# A minibinder against the Tol-Pal system-associated acyl-CoA thioesterase

A tyrosine at the start of a helix marks this site on the Tol-Pal system-associated acyl-CoA thioesterase of Pseudomonadota, offering a ring to pack against and a hydroxyl for hydrogen bonding. Nearby runs a strand with an exposed backbone edge.

Target sequence: MTFKYSLSVYFEDTDAGGIVYYGNYLKFMERARSEWFLQQSIGMKTLMNEHQLVFVVSRTELNYLRSAKLEDVLEVSVELTELKRVSAVFKQVVTRHGEVVCEGKTKVGCVNTQSLRPAAIPPDVFKQLNQLMA

Starting minibinder, 83 residues: GEEEFVFPPEGATISLEVTFEDGKVAIRVVVEQKGLSPDDPLLQSIFKPAAKFAQAVVSVVLRRPAKITQRQEGNELFVTVRN

Modelled complex:
């Protein structure tokens, strides 16, 4: 079962012609990943405050297939496809009424907020994530 | 401003890479599309939101204002953040 996050396109997301700025798909995909984590009870605030860890995007690749427009309703999928000691890879697809608008592949790294270096995902979080692998 | 309805070129790929090194965060954004001109005005429609996304990532990590510089070289944007 693939998790999906729904959103509406507002004026702030679009150019003067009502077309979603390409870079805003990064924002939509980031929001969807955050909601996916929260549904797993993996709180970013807890990781940051109690472990001095944060997940940050280290690499993303987006393919734009169609435009989205003002007041479109979009669905953003989240699927964990790779998990390593310090990183995870997600596949994400943005759809509008089932039609693909944008596809993404995003690598996040677990980083210590003080040293800014890669750090191991906490064992309990890693075990949780491993059970959710596609 | 000028109302120009420029649709995003279908098939365009955006790659973003973040590197963390000794007190610096470097972000490289690359736009790839068949026949892309380095002067294509659509690059700004990609770089502006991507730079804001990169800045948001960095502000979570650094937890304070930092000096941000950026430069564009053709189809690539380089953003550097130092504390």
């Amino acid at each position: 079962m693939t998790f999906k996050y729904s959103l509406s396109v507002y004026f702030e997301d679009t150019d003067a012609g009502g077309i979603v700025y390409y870079g805003n798909y990064l924002k939509f995909m980031e929001r969807a990943r955050s909601e996916w984590f929260l549904q797993q009870s993996i709180g970013m605030k807890t990781l940051m405050n109690e472990h001095q860890l944060v997940f940050v995007v280290s690499r993303t690749e987006l393919n734009y297939l169609r435009s989205a427009k003002l007041e479109d309703v979009l669905e953003v999928s989240v699927e964990l496809t790779e998990l390593k000691r310090v990183s995870a890879v997600f596949k994400q697809v943005v759809t509008r009424h089932g039609e693909v608008v944008c596809e993404g592949k995003t690598k996040v790294g677990c980083v210590n907020t003080q040293s800014l270096r890669p750090a191991a995902i906490p064992p309990d979080v890693f075990k949780q994530l491993n059970q959710l692998m596609a | 401003g000028e109302e120009e309805f420029v649709f995003p070129p279908e098939g365009a790929t955006i790659s973003l890479e973040v590197t963390f090194e000794d007190g610096k965060v470097a972000i490289r954004v690359v736009v790839e599309q068949k026949g892309l001109s380095p002067d294509d005005p659509l690059l700004q429609s990609i770089f502006k939101p991507a730079a804001k996304f990169a800045q948001a990532v960095v502000s979570v990590v650094l937890r304070r204002p930092a000096k941000i510089t950026q430069r564009q070289e053709g189809n690539e944007l380089f953003v550097t953040v130092r504390n």

That tyrosine is target Y22, and the starting design meets it with P8, P9 and I46. The binder's first strand pairs with target S58, T60 and L62, while its first helix lies across target G23, L26 and V56. Target residues are always identified as such, and all others belong to the binder.

Each mutant is made from, and compared with, the baseline, meaning the best design so far. All structures and effects come from computation, with no experimental measurement.

## G11Y

G11Y is predicted to leave binding about the same. The loop glycine makes a backbone hydrogen bond with target Y64, whereas tyrosine rests against target N63, Y64 and L65 in a shifted pose. The new packing may simply offset the lost bond. Glycine stays.

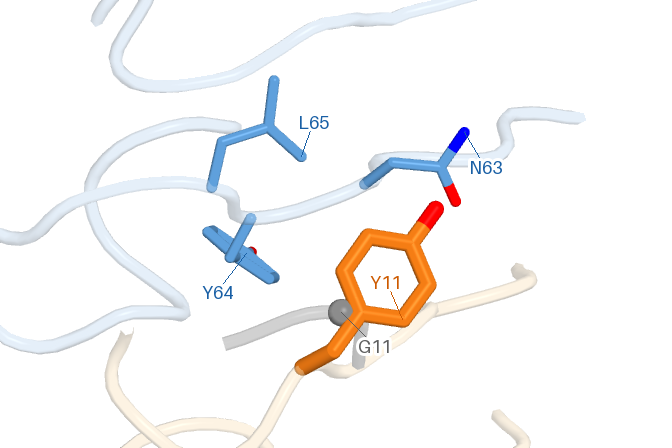
G11Y beside target N63, Y64 and L65, with the old side chain in gray, the new one in orange and target residues in blue. Dashes in these pictures mark polar contacts in a single prediction; the text counts only contacts that most of the models share.

## R63N

No real change in binding is expected from R63N. This loop arginine only grazes target M48 and T113, and the shorter asparagine holds no lasting contact, so there appears to be little to lose. The baseline stands.

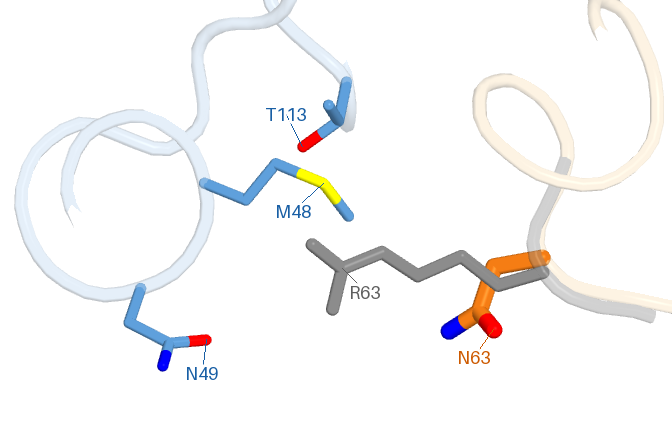
R63N near target M48, N49 and T113.

## E10F

E10F is expected neither to help nor to hurt, and is set aside. Glutamate in this loop lies against target L65, but phenylalanine finds no steady partner despite its hydrophobic ring. The salt bridge from E17 to target R59 also disappears, hinting that it contributes little.

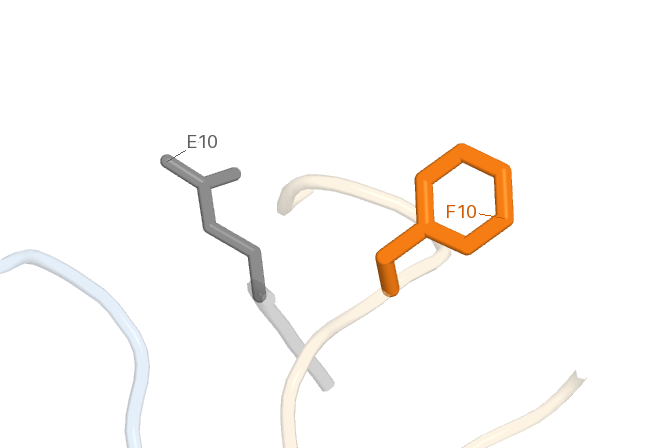
E10F, with the old binder overlaid on the new pose and no target residue near enough to draw.

## E17V and F53M

Together, E17V and F53M leave predicted binding essentially unchanged, and neither is kept. They remove the strand's charge partner for target R59 and the helix ring that meets target L26, E30 and V57. The mutant cannot be placed reliably, so contacts do not explain the result.

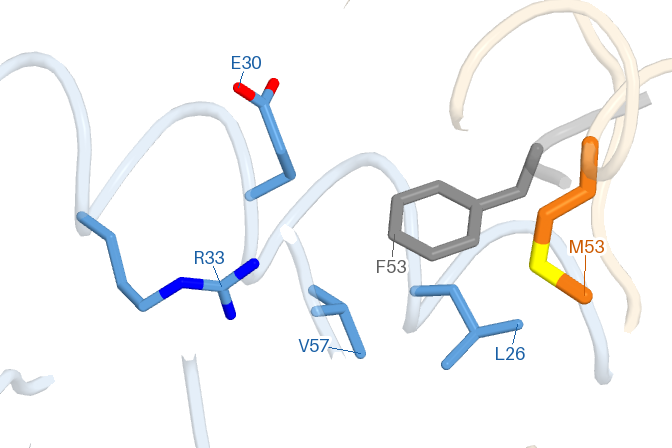
F53M overlaid on the earlier pose, with target L26, E30, R33 and V57.

## E10D

With E10D, predicted binding again holds level. Aspartate keeps the charge but shortens the side chain that lay against target L65. Its own contacts are unknown because the pose is uncertain, and glutamate remains.

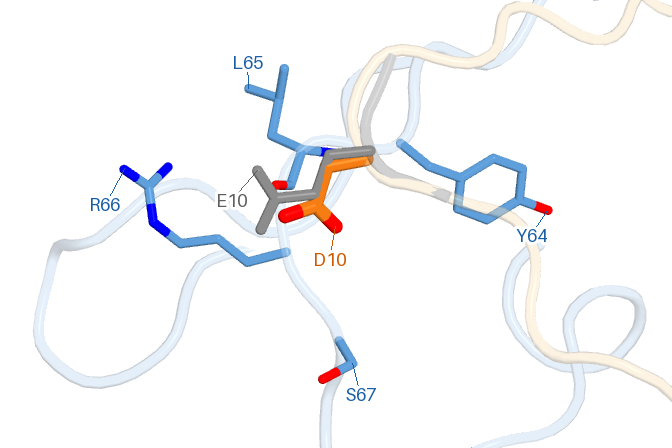
E10D alongside target Y64, L65, R66 and S67.

## L16Q

L16Q is predicted to diminish binding. Leucine on the first strand both packs against target T60 and pairs with its backbone. Glutamine could make the same backbone bond, so the likelier cost is a polar amide in a spot suited to hydrocarbon, though no dependable pose confirms this. Leucine is retained.

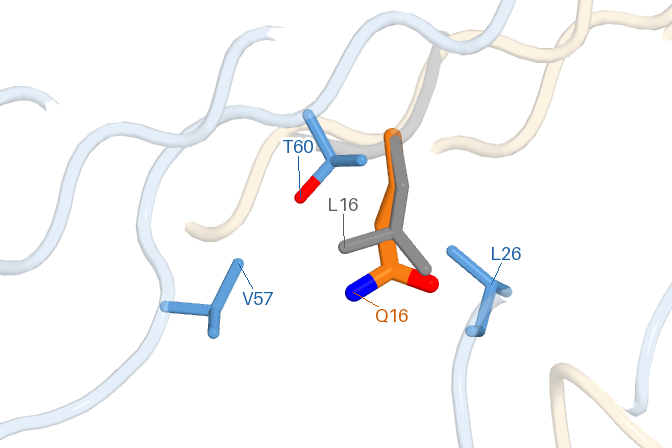
L16Q among target L26, V57 and T60.

## D22L and I46E

Combining D22L with I46E is expected to hurt, and both are dropped. D22 sits in a loop without stable target contact, while I46 on the first helix leans on target Y22. A charge beside that ring is a plausible penalty, but the pose is unresolved and neither mutation is tested alone.

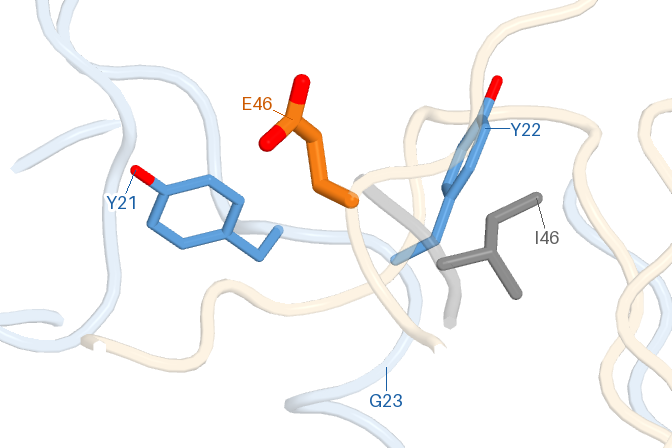
I46E overlaid on the earlier pose, with target Y21, Y22 and G23.

## E3P and I14L

The pair E3P and I14L is predicted to boost binding greatly, and this mutant becomes the baseline. Loop position 3 has no steady target contact before or after. On the strand, L14 preserves isoleucine's backbone bond with target L62 and its packing against target Y64, and now packs against target L62 too. Leucine branches one carbon farther from the backbone, which may fill this space better, although the comparison cannot apportion credit between the mutations.

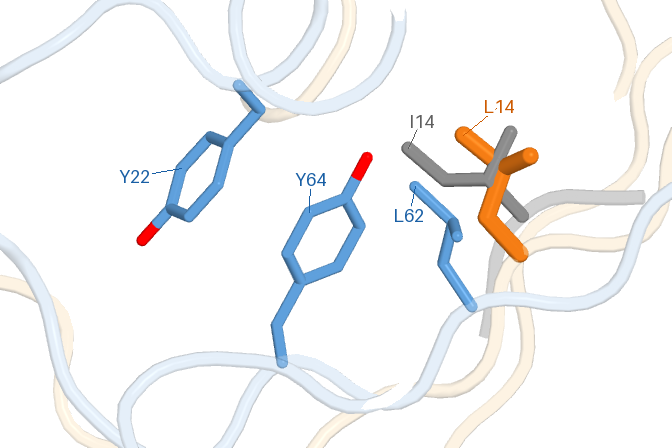
I14L with target Y22, L62 and Y64.

## I46L and P49I

I46L with P49I is expected to hurt badly. In the baseline helix, I46 spans target Y22 and Y64, and P49 meets target Y21. Leucine keeps only target Y22, and the new isoleucine touches target G23 instead of the ring. Both replacements are hydrophobic, which suggests a problem of shape at one or both positions. Neither is carried forward.

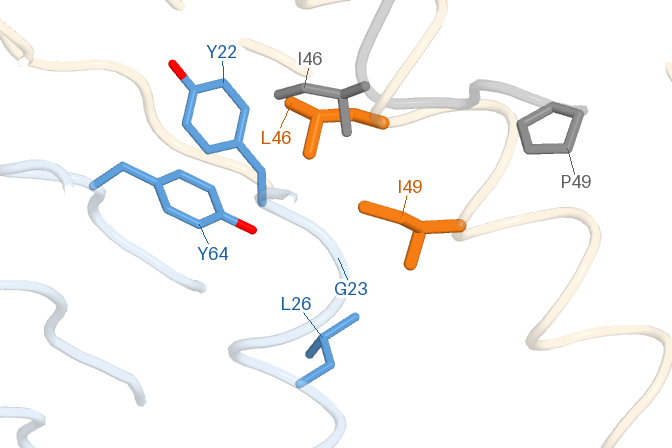
P49I and I46L with target Y22, G23, L26 and Y64, the old binder overlaid on the new pose.

## L14V

L14V sharply diminishes predicted binding. Valine retains the backbone bond with target L62 and still touches target Y64, but packing against target L62 is lost, as is that of L16 against target T60. Strand pairing apparently needs the support of a side chain with enough reach. Leucine stays.

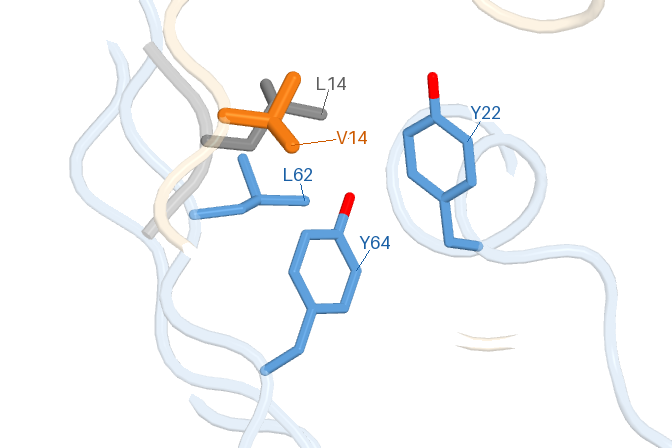
L14V with target Y22, L62 and Y64.

## P3L

P3L makes little difference to predicted binding, so proline remains. Neither residue engages the target steadily. Elsewhere, P8 takes over from F7 against target Y22, and hydrogen bonds appear from G11 to target Y64 and from F53 to target Y21. The N-terminal loop seems to have several comparable arrangements.

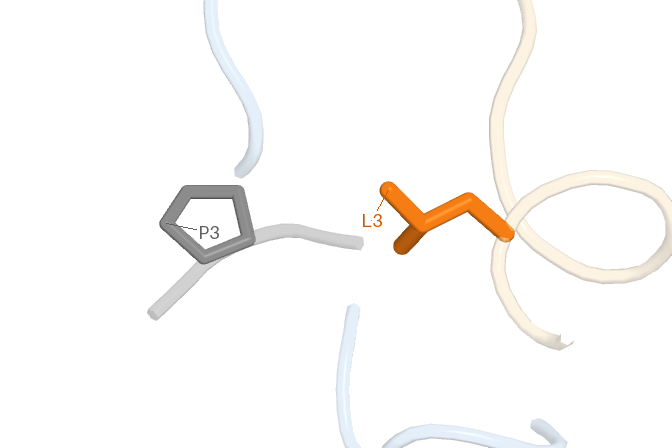
P3L, with the old binder overlaid on the new pose and no target residue within drawing range.

## F53M

On its own, F53M is expected to hurt. In this baseline, the helix phenylalanine lies against target Y22 and G23. Methionine settles by target L26, K27 and E30, while P8 picks up target S67. A flexible chain may replace a rigid ring poorly here, although the earlier pairing with E17V showed no such cost in the starting design. The mutation is dropped.

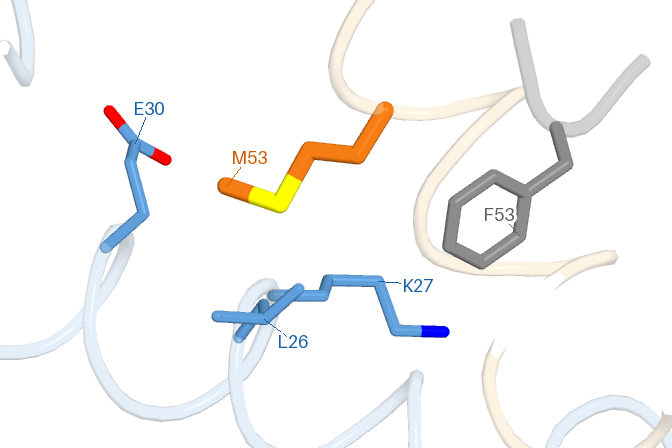
F53M with target L26, K27 and E30, the old binder overlaid on the new pose.

## F53Y

F53Y is predicted to boost binding and joins the baseline. The ring leaves target Y22 and G23 to pack against target L26 and E30, and the residue forms hydrogen bonds with target E30 and R33. Tyrosine probably suits this mixed surface by offering a ring to the hydrocarbon and a hydroxyl to the charged groups. The loop also adjusts: F5 reaches target G17, and V6 replaces F7 in packing against target Y22.

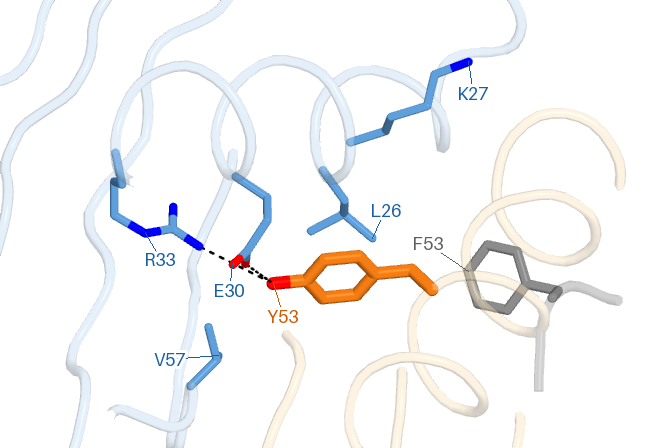
F53Y with target L26, K27, E30, R33 and V57, the old binder overlaid on the new pose.

## L14V in the Y53 background

Made on the new baseline, L14V is again expected to hurt severely, and is discarded. Leucine now nestles among target L26, L62 and Y64, whereas the valine mutant has no trustworthy pose. The result fits the inference that valine is too short for this patch.

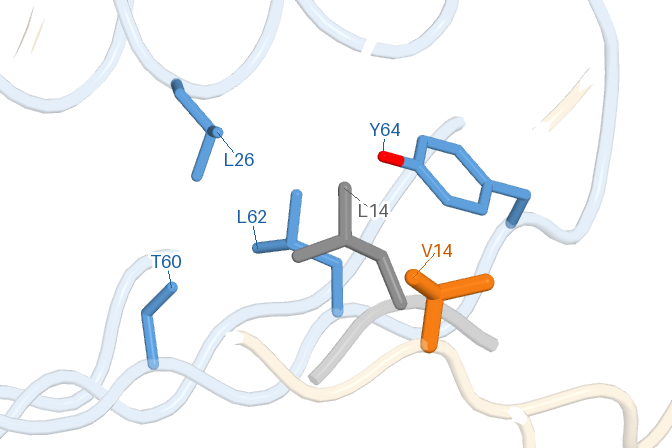
L14V among target L26, T60, L62 and Y64.

## F20E and I46Y

F20E together with I46Y is predicted to diminish binding greatly. Strand position 20 is marginal in both designs, brushing target V56 and L116 before, and target L116 and R117 after. On the helix, tyrosine keeps isoleucine's contact with target Y22 but loses target Y64.

Also lost are the packing of V6 against target Y22, that of L14 against target L62, and a hydrogen bond from S45 to the backbone of target Y22. The bulky ring may wedge the surfaces apart, though F20E could share the blame. Neither is kept.

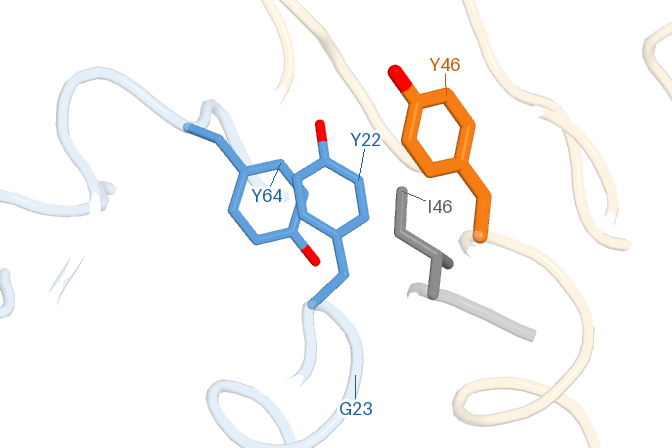
I46Y beside target Y22, G23 and Y64.

## P49A

P49A brings a steep fall in predicted binding. Proline on the first helix covers target Y21, G23 and N24, while alanine reaches only target G23. S45 loses its backbone bonds with target Y22 and G23, and V6 leaves target Y22. New packing by A12, F20 and S45, against target Y64, V56 and Y21 respectively, does not compensate. Proline, which stays, may both fill the surface and shape the nearby backbone.

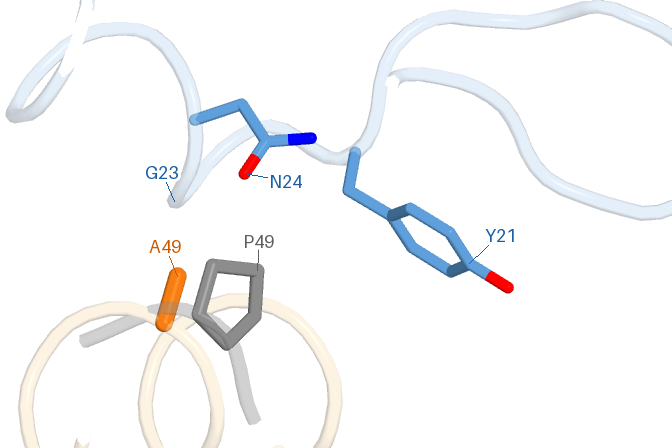
P49A facing target Y21, G23 and N24.

## F7R

F7R is expected to help, and the baseline adopts it. In the loop, F7 makes a backbone hydrogen bond to target Y22, a residue that arginine merely skims. On the strand, V18 gains packing against target V57. The local contacts do not explain the gain, which may come indirectly from a better seated strand.

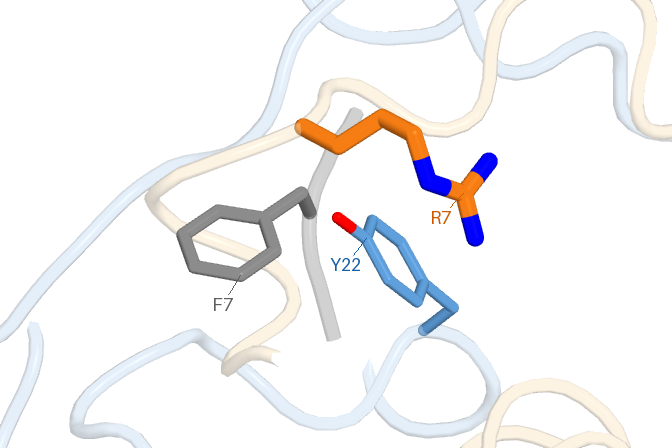
F7R near target Y22.

## P49A in the R7 background

With R7 in place, P49A is still predicted to diminish binding steeply. Alanine again keeps target G23 and gives up target Y21 and N24. S45 gains target Y21 and Y53 gains target V57, but along the strand T13, L16 and V18 lose their packing against target N63, L26 and V57 respectively. The distant changes differ between the two backgrounds, so the shared loss of proline's own contacts is the simplest explanation. Proline is retained.

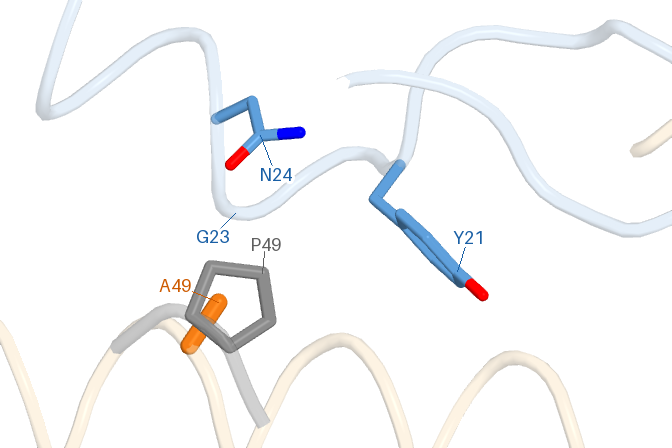
P49A with target Y21, G23 and N24.

## The resulting design

The best design carries E3P, F7R, I14L and F53Y. It is predicted to bind far better than the starting design, and its interface is modelled with confidence.

Final sequence: GEPEFVRPPEGATLSLEVTFEDGKVAIRVVVEQKGLSPDDPLLQSIFKPAAKYAQAVVSVVLRRPAKITQRQEGNELFVTVRN

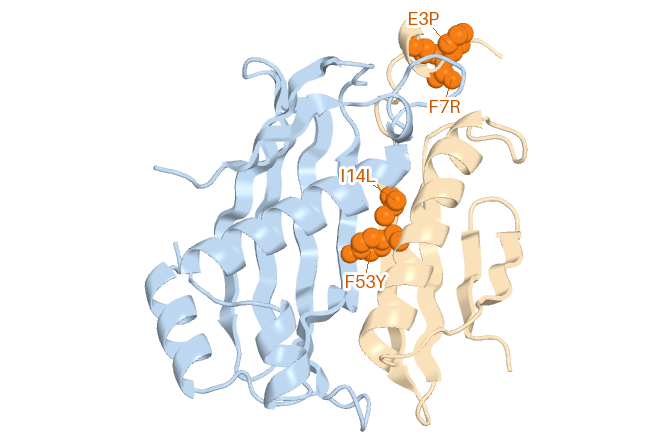
The final complex, with the target in pale blue, the binder in pale orange and the side chains that differ from the start as orange spheres.

## What this target wants from a binder

The predictions favor a strand that pairs with the target's exposed edge, here through backbone bonds from A12, L14, L16 and V18 to target Y64, L62, T60 and S58. Its side chains do best when hydrophobic and long enough to pack: leucine at 14 against target L26, L62 and Y64, and leucine at 16 against target L26 and T60.

On the helix, they favor isoleucine at 46 spanning target Y22 and Y64, proline at 49 covering target Y21, G23 and N24, and tyrosine at 53 packing against target L26 while hydrogen bonding to target E30. S45 adds backbone bonds with target Y22 and G23. Loop positions 3, 10, 11 and 63 tolerate the mutations tried, and position 7 prefers arginine to phenylalanine.

The predictions argue against valine at 14, glutamine at 16, alanine at 49 and, less consistently, methionine at 53. Replacing I46 also looks risky, although that evidence comes entirely from double mutants.